# Shaping a Minibinder for a Bacteroides Acyltransferase

The target was an acyltransferase from Bacteroides finegoldii, possibly a single domain of the enzyme, and the binder was a 94-residue miniprotein.

Target sequence: MIGVWGGSYGLRQGKTRFCVFDDSMVVFNGKTCISKGSNVVVRQGASLNFGDNFFCNANCNILANRGISFGDNVLMGWNITILDNDGHPTYWKGEAQETSQPIHIGEHCWIGSHATILKGVYLATGTIIPYGCTIYKSNNIPNNVFNNKSLKTEMMWKDN

Starting binder: SNKIARLQVVLSPKKGFTQKNADELLKALKKHMSKDELIKQLDVEVEFDEKKRKLTITFAPLHKMDPEEIAEIFMAALALLDRLMKELFPNFFN

Computed backbone of the complex, before any changes:
């Protein structure tokens, strides 16, 4: 119940892998379920915070170089990547750009399978990300279907 | 300065959970951790904020370890915590 991770709810053979570097913090705010084949990496100085009742399906990548936080009751499908960094520096007109920016996924968000959430993204409460979307813009409107712009407002998902 | 990895579990116990229960948890954690060759490499703290009804359990390594090694030990500590919570406080958590 508390901090259940690396478990399987399917027939997958792979284990979920964790790497937790120096000066990092991982927080579980209750029940957390991370299905098989996932990778969770918290780099030096980064934070990773799971709200209560977090669930992700198989083969998800949660890769924190600055900070990733999830509110309560977040549901993720399979083959999702949450990535708060570029990996390499970039320069725009000769000026270095931020390579890492924190990600926040608000409570009761539903992230569709094969989605990618990139650095600096904020998702308001009840955001629904469709299957296969790459999200690089924030959503400040609760309870809507979002793919870098609002697609359908006043949309809520329910568990059971 | 925070130079080590930390794992926290933050829980909201049902009405009736007290500081005495938090003290019992800490004692049980230290007892079981000292007997496990992997988990004894961690330190543990337990804090209960009675006003906010917030129970915080923090694990941290006593020495530097490889990132995969400490993650594996954290997994073992979480399993121990889950077992003890169910044994000691079956009526205070979902």
């Amino acid at each position: 119940m508390i901090g259940v991770w690396g478990g399987s709810y399917g027939l997958r053979q792979g284990k979920t892998r964790f790497c937790v570097f120096d000066d990092s913090m991982v927080v579980f705010n209750g029940k957390t379920c991370i299905s098989k084949g996932s990778n969770v990496v918290v780099r030096q100085g980064a934070s990773l915070n799971f709200g209560d009742n977090f669930f992700c399906n198989a083969n998800c990548n949660i890769l924190a170089n600055r900070g990733i936080s999830f509110g309560d009751n977040v549901l993720m499908g399979w083959n999702i990547t949450i990535l708060d960094n570029d990996g390499h520096p970039t320069y725009w007109k000769g000026e270095a750009q931020e390579t890492s920016q924190p990600i926040h996924i608000g409570e009761h968000c539903w992230i569709g399978s094969h989605a990618t959430i990139l650095k600096g993204v904020y998702l308001a409460t009840g955001t629904i990300i469709p299957y296969g979307c790459t999200i690089y813009k924030s959503n400040n409107i609760p309870n809507n279907v979002f793919n870098n712009k609002s697609l359908k407002t006043e949309m809520m998902w329910k568990d059971n | 300065s925070n130079k080590i990895a930390r794992l926290q579990v933050v829980l909201s116990p049902k009405k009736g959970f007290t500081q005495k229960n938090a003290d019992e948890l800490l004692k049980a954690l230290k007892k079981h951790m000292s007997k496990d060759e992997l988990i004894k490499q961690l330190d543990v703290e337990v804090e209960f904020d009675e006003k906010k009804r917030k129970l915080t359990i923090t694990f941290a390594p006593l020495h530097k370890m490889d990132p995969e090694e400490i993650a594996e030990i954290f997994m073992a500590a979480l399993a121990l915590l889950d077992r003890l919570m169910k044994e000691l406080f079956p009526n205070f958590f979902n």

The site comprised the target's strand residues R17–V20 and M25–F28, the loop between them, and the N-terminus around I2. The binder's first strand paired with target S24–G30 through backbone hydrogen bonds, while its second helix lay across F18, V20 and F28. Every structure and binding effect described here was computed, not measured. Each round edited the best design so far, called the incumbent.

## Round 1

R6M+Q8Y: a far worse binder, by prediction. Both strand positions kept their backbone hydrogen bonds, and Y8 covered target M25 and V27 as glutamine had. M6 lost arginine's packing against M25, but the effects of the paired edits could not be separated.

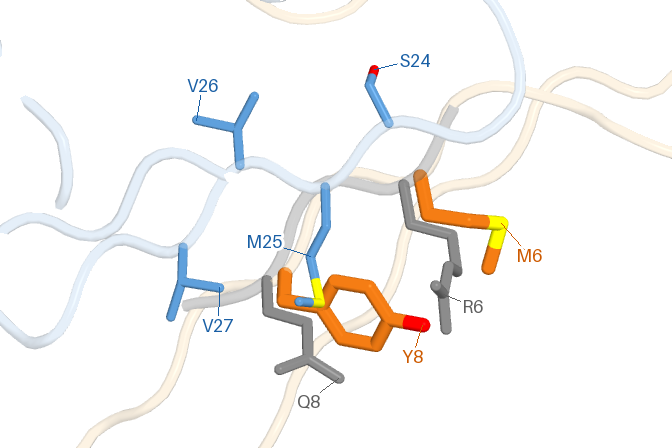
Q8Y and R6M beside target S24–V27, with old side chains gray, new ones orange and target residues blue. These views use one predicted model apiece and draw its polar contacts as dashes; the discussion ignores those that don't recur across predictions.

## Round 2

Predicted binding with E68M+D82V worsened sharply. On the helix, M68 still touched target C19 but could not form glutamate's salt bridge with R17. V82 gave up aspartate's hydrogen bond to the target's I2 backbone, and binder L78 left target F28. No single loss could be blamed.

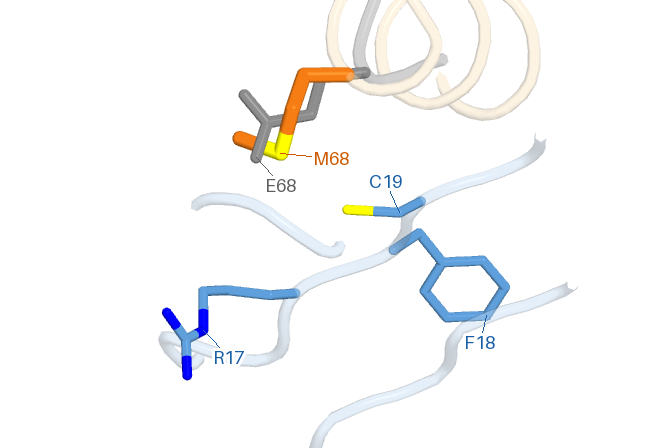
E68M beside target R17, F18 and C19.

## Round 3

Benchmarked against the incumbent, P67E+L78Q ranked far lower for predicted binding. E67 retained proline's contacts with target C19–F21, and Q78 kept target F28 while reaching G3. The contacts did not explain the drop, though losing proline's rigidity early in the helix may have contributed.

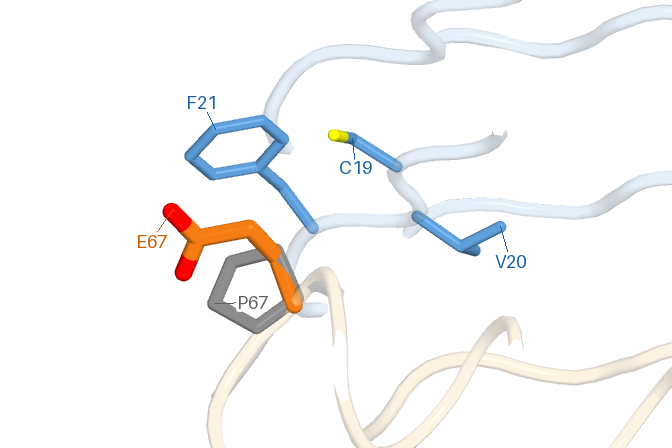
P67E beside target C19, V20 and F21.

## Round 4

In the K3R+E68F variant, the modelled bond with the target was weaker than in the incumbent. Binder loop position 3 only grazed target D22 and D23 with either side chain. F68 rested on target C19 without the R17 salt bridge, although this pair did not establish that the bridge mattered.

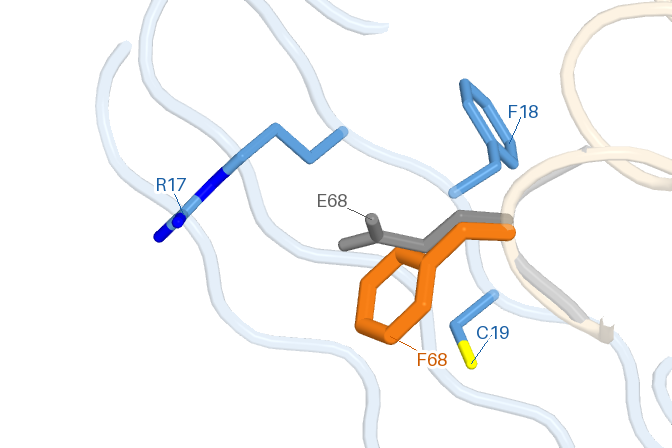
E68F beside target R17, F18 and C19.

## Round 5

D82L: a far worse binder in the model. Leucine could not accept a hydrogen bond from the target's I2 backbone and merely brushed I2–V4. A new contact between binder L78 and target V4 did not compensate. As with valine earlier, a nonpolar side chain apparently left that backbone without a suitable partner.

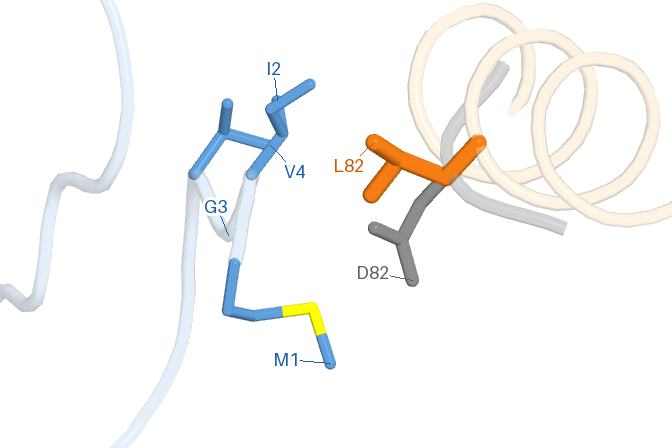
D82L beside target M1, I2, G3 and V4.

## Round 6

Computed binding with D66K worsened. Neither side chain at this binder loop position made steady contact with the target, yet neighboring P67 lost its backbone hydrogen bond to target V20. Aspartate often caps the start of a helix, so lysine may have disturbed the local geometry.

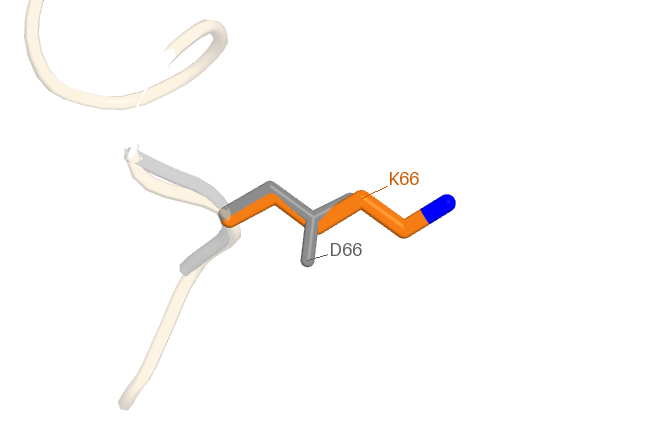
D66K, with no target residue close enough to be drawn.

## Round 7

Against the incumbent, R6I+P67D ranked far lower for predicted binding. I6 kept the strand pairing but lost target M25. D67 held only target F21, giving up C19 and the V20 hydrogen bond. Binder I4 also lost its backbone bond to target D23, and binder Q8 left V27, so the losses spanned both strand and helix.

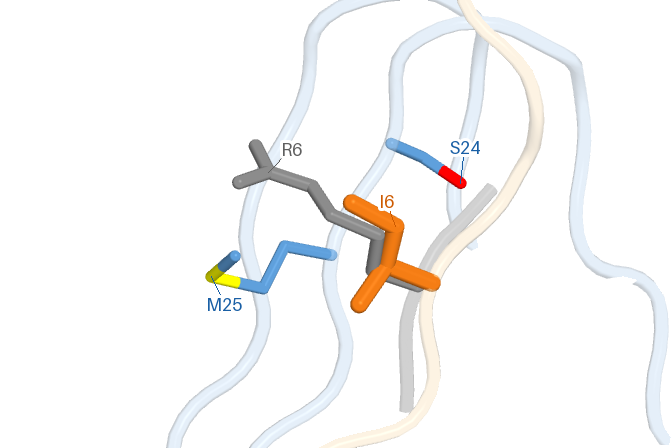
R6I beside target S24 and M25.

## Round 8

In the A5P+R6Q variant, the predicted bond with the target was weaker than in the incumbent. Proline, like alanine, only skimmed the target's V20–S24 stretch, and Q6 preserved the backbone bonds and the packing on target M25. The contacts left the decline unexplained.

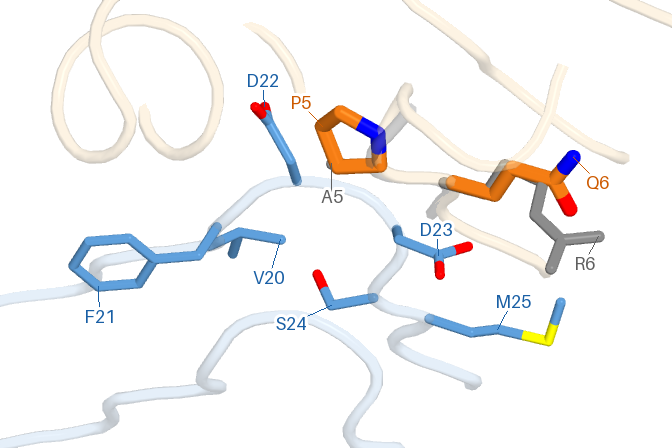
R6Q and A5P beside target V20–M25.

## Round 9

Q8D: predicted to be a far worse binder. Aspartate kept the strand pairing and touched target V27, but no longer reached M25. Binder I4 lost its bond to target D23, while binder L81 gained target I2. A short, charged side chain probably suited the nonpolar M25/V27 surface poorly.

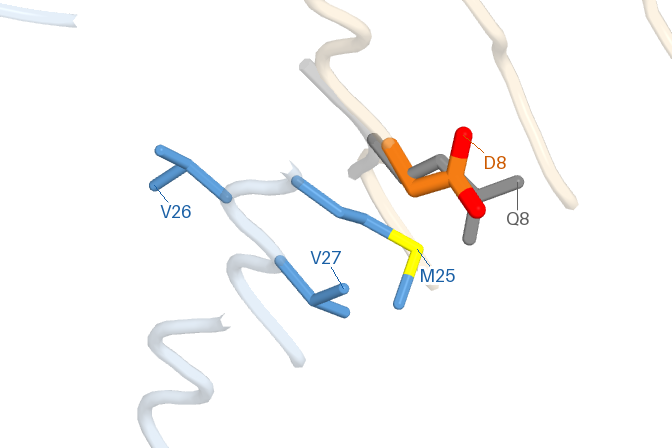
Q8D beside target M25, V26 and V27.

## Round 10

Predicted binding with A71G improved, and this variant became the incumbent. Alanine on the helix had pressed against target F18, whereas glycine hardly touched it. Instead, binder L7 and F74 gained contact with F18, and binder D82 with target M1, although the I4 bond to target D23 was lost. Removing the methyl group seemingly let larger neighbors settle around the ring.

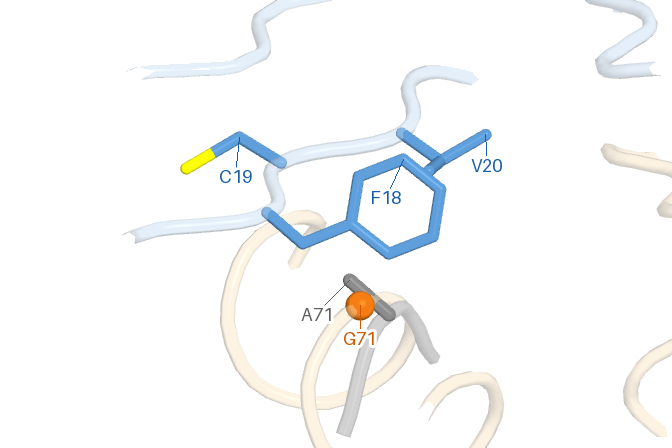
A71G beside target F18, C19 and V20.

## Round 11

Benchmarked against the new incumbent, I4A+F74L ranked about equally for predicted binding and was not kept. Position 4 remained marginal, and L74 covered target F18 and V20 as phenylalanine had, suggesting that an aromatic ring was dispensable. Binder L7 gained target V26, while binder L11, M75 and D82 lost packing on target I2, W5 and M1, respectively.

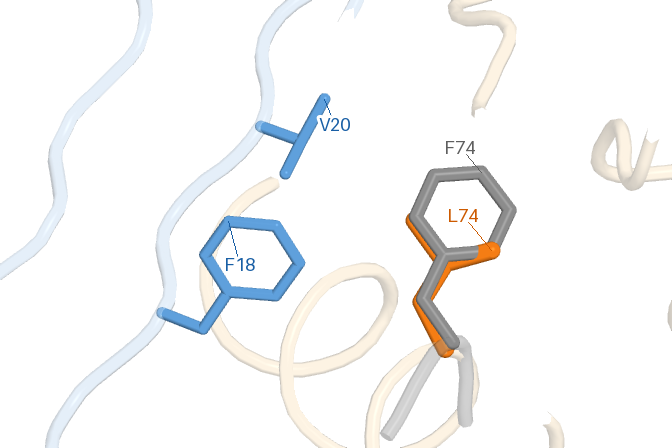
F74L beside target F18 and V20.

## Round 12

In the Q8K variant, the computed bond with the target was about as strong as in the incumbent, which stayed. Lysine kept the strand pairing and spanned target M25 and V27, presumably using its long aliphatic stem. Binder I4 regained its bond to target D23, and binder L7 traded target F18 for V26.

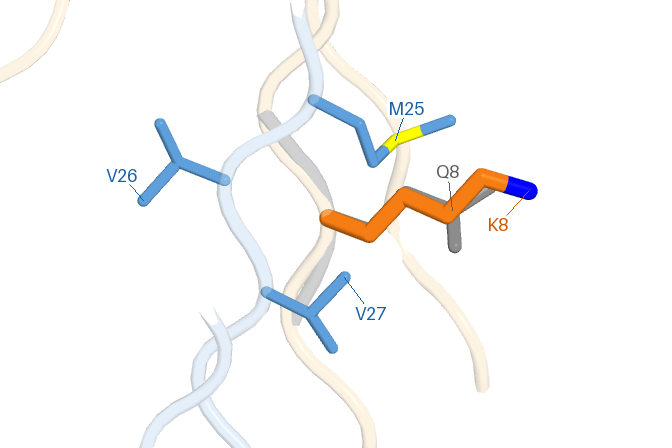
Q8K beside target M25, V26 and V27.

## Round 13

L78Q: essentially no change in predicted binding, and the edit was dropped. Glutamine still lay against target F28 and replaced leucine's packing on target W5 with a hydrogen bond, plausibly an even exchange. This cast suspicion on P67E in round 3, although that round had lacked A71G.

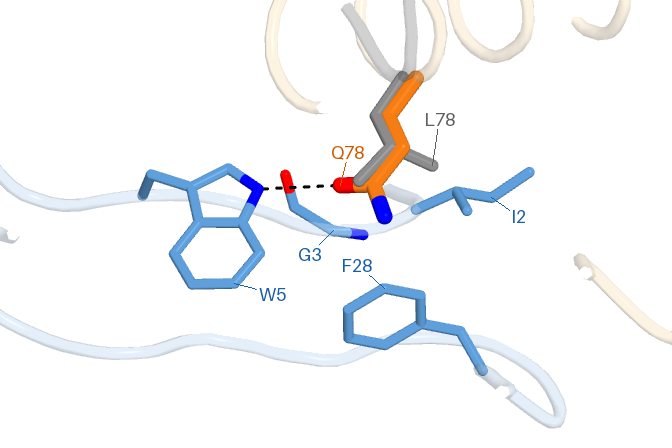
L78Q beside target I2, G3, W5 and F28.

## Round 14

Modelled binding with I4M+I70T improved, and both edits joined A71G in the incumbent. M4 only grazed the target's D22–S24 loop, and on the helix T70 had as little contact with target V20 as isoleucine had by then. Binder K64 gained packing on target D22, and binder L7 moved from target F18 to V26. The benefit may have been indirect, and neither edit could be credited alone.

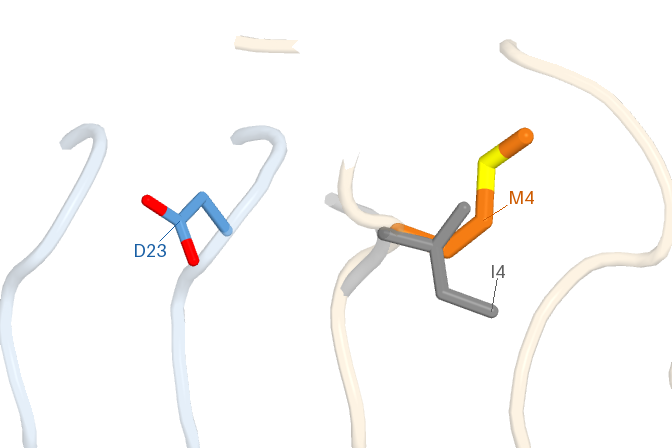
I4M beside target D23.

## Round 15

Compared with that incumbent, L11F ranked about equally for predicted binding and was set aside. Leucine, at the end of the strand, had scarcely reached target I2 and G30. The larger ring did pack against I2, but this peripheral contact apparently added little.

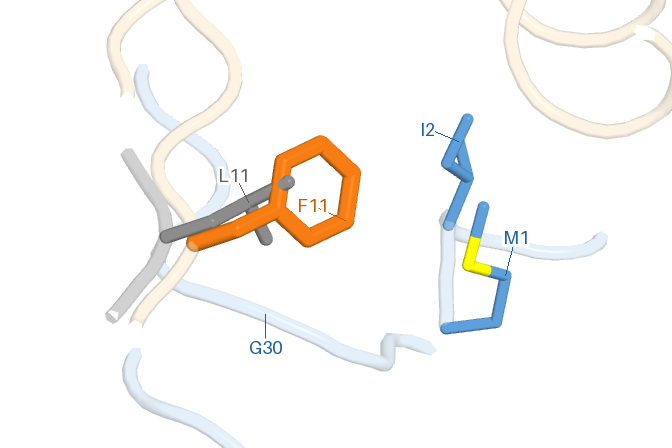
L11F beside target M1, I2 and G30.

## Round 16

In the L7Q variant, the expected bond with the target was roughly as strong as in the incumbent, which remained. Glutamine kept target F28 but lost V26. This strand position evidently tolerated a polar group of similar size.

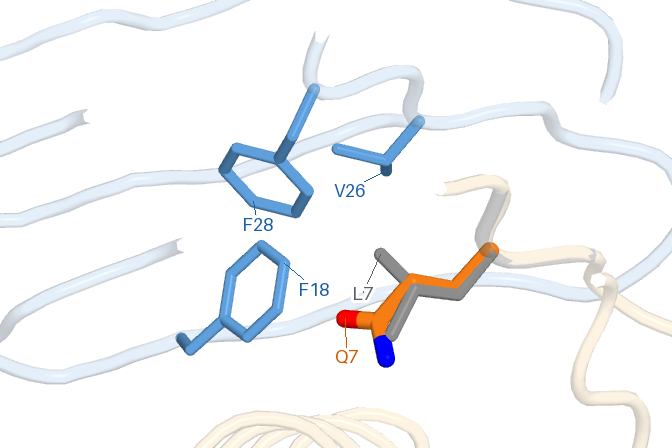
L7Q beside target F18, V26 and F28.

## Round 17

L11H: no appreciable change in predicted binding, so leucine stayed. Histidine only brushed target G30 and missed I2. Together with L11F, this suggested that position 11 contributed little through its side chain.

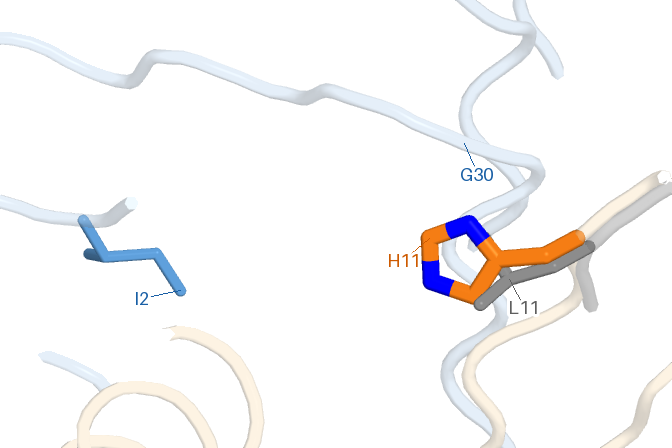
L11H beside target I2 and G30.

## Round 18

Predicted binding with E68K held, and the incumbent was retained. Lysine kept target C19 but replaced the R17 salt bridge with neighboring positive charges, and binder K64 lost its bridge to target D22. Both bridges thus appeared dispensable here, which cautioned against blaming the R17 bridge for rounds 2 and 4.

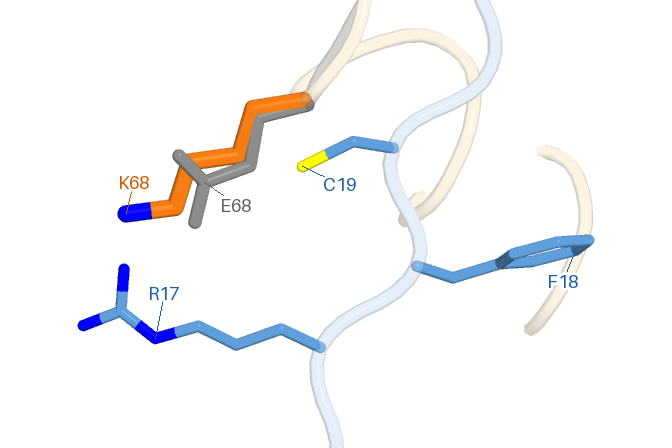
E68K beside target R17, F18 and C19.

## What the target asked of a binder

The best design, from round 14, carried I4M+I70T+A71G and was predicted to bind far better than the start, with a confidently modelled interface.

Final binder: SNKMARLQVVLSPKKGFTQKNADELLKALKKHMSKDELIKQLDVEVEFDEKKRKLTITFAPLHKMDPEETGEIFMAALALLDRLMKELFPNFFN

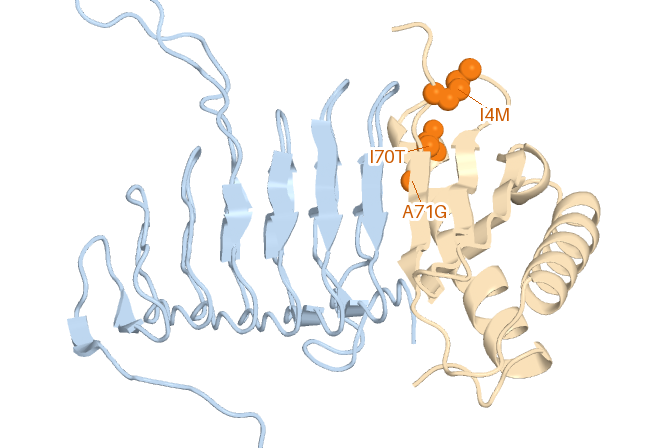
The final complex, with the target pale blue, the binder pale orange and side chains that differ from the start as orange spheres.

The predictions favored a binder strand paired with target S24, V26 and F28 through positions 6, 8 and 10. Position 8 suited a long, flexible side chain, glutamine or lysine, across target M25 and V27. Aspartate there was best avoided, and tyrosine was suspect. Every variant replacing R6 or P67 fared worse, though always with a second edit, so both were safest retained.

On the helix, the predictions favored glycine at 71 to leave room around target F18, with nonpolar side chains at 74 and 75 to cover the ring. They favored aspartate over a nonpolar residue at 82, facing the target's I2 backbone, and over lysine at 66, just before the helix. M4 and T70 helped as a pair. Positions 7 and 78 accepted leucine or glutamine against target F28, while extra bulk at 11 and the choice of charge at 68 made little predicted difference.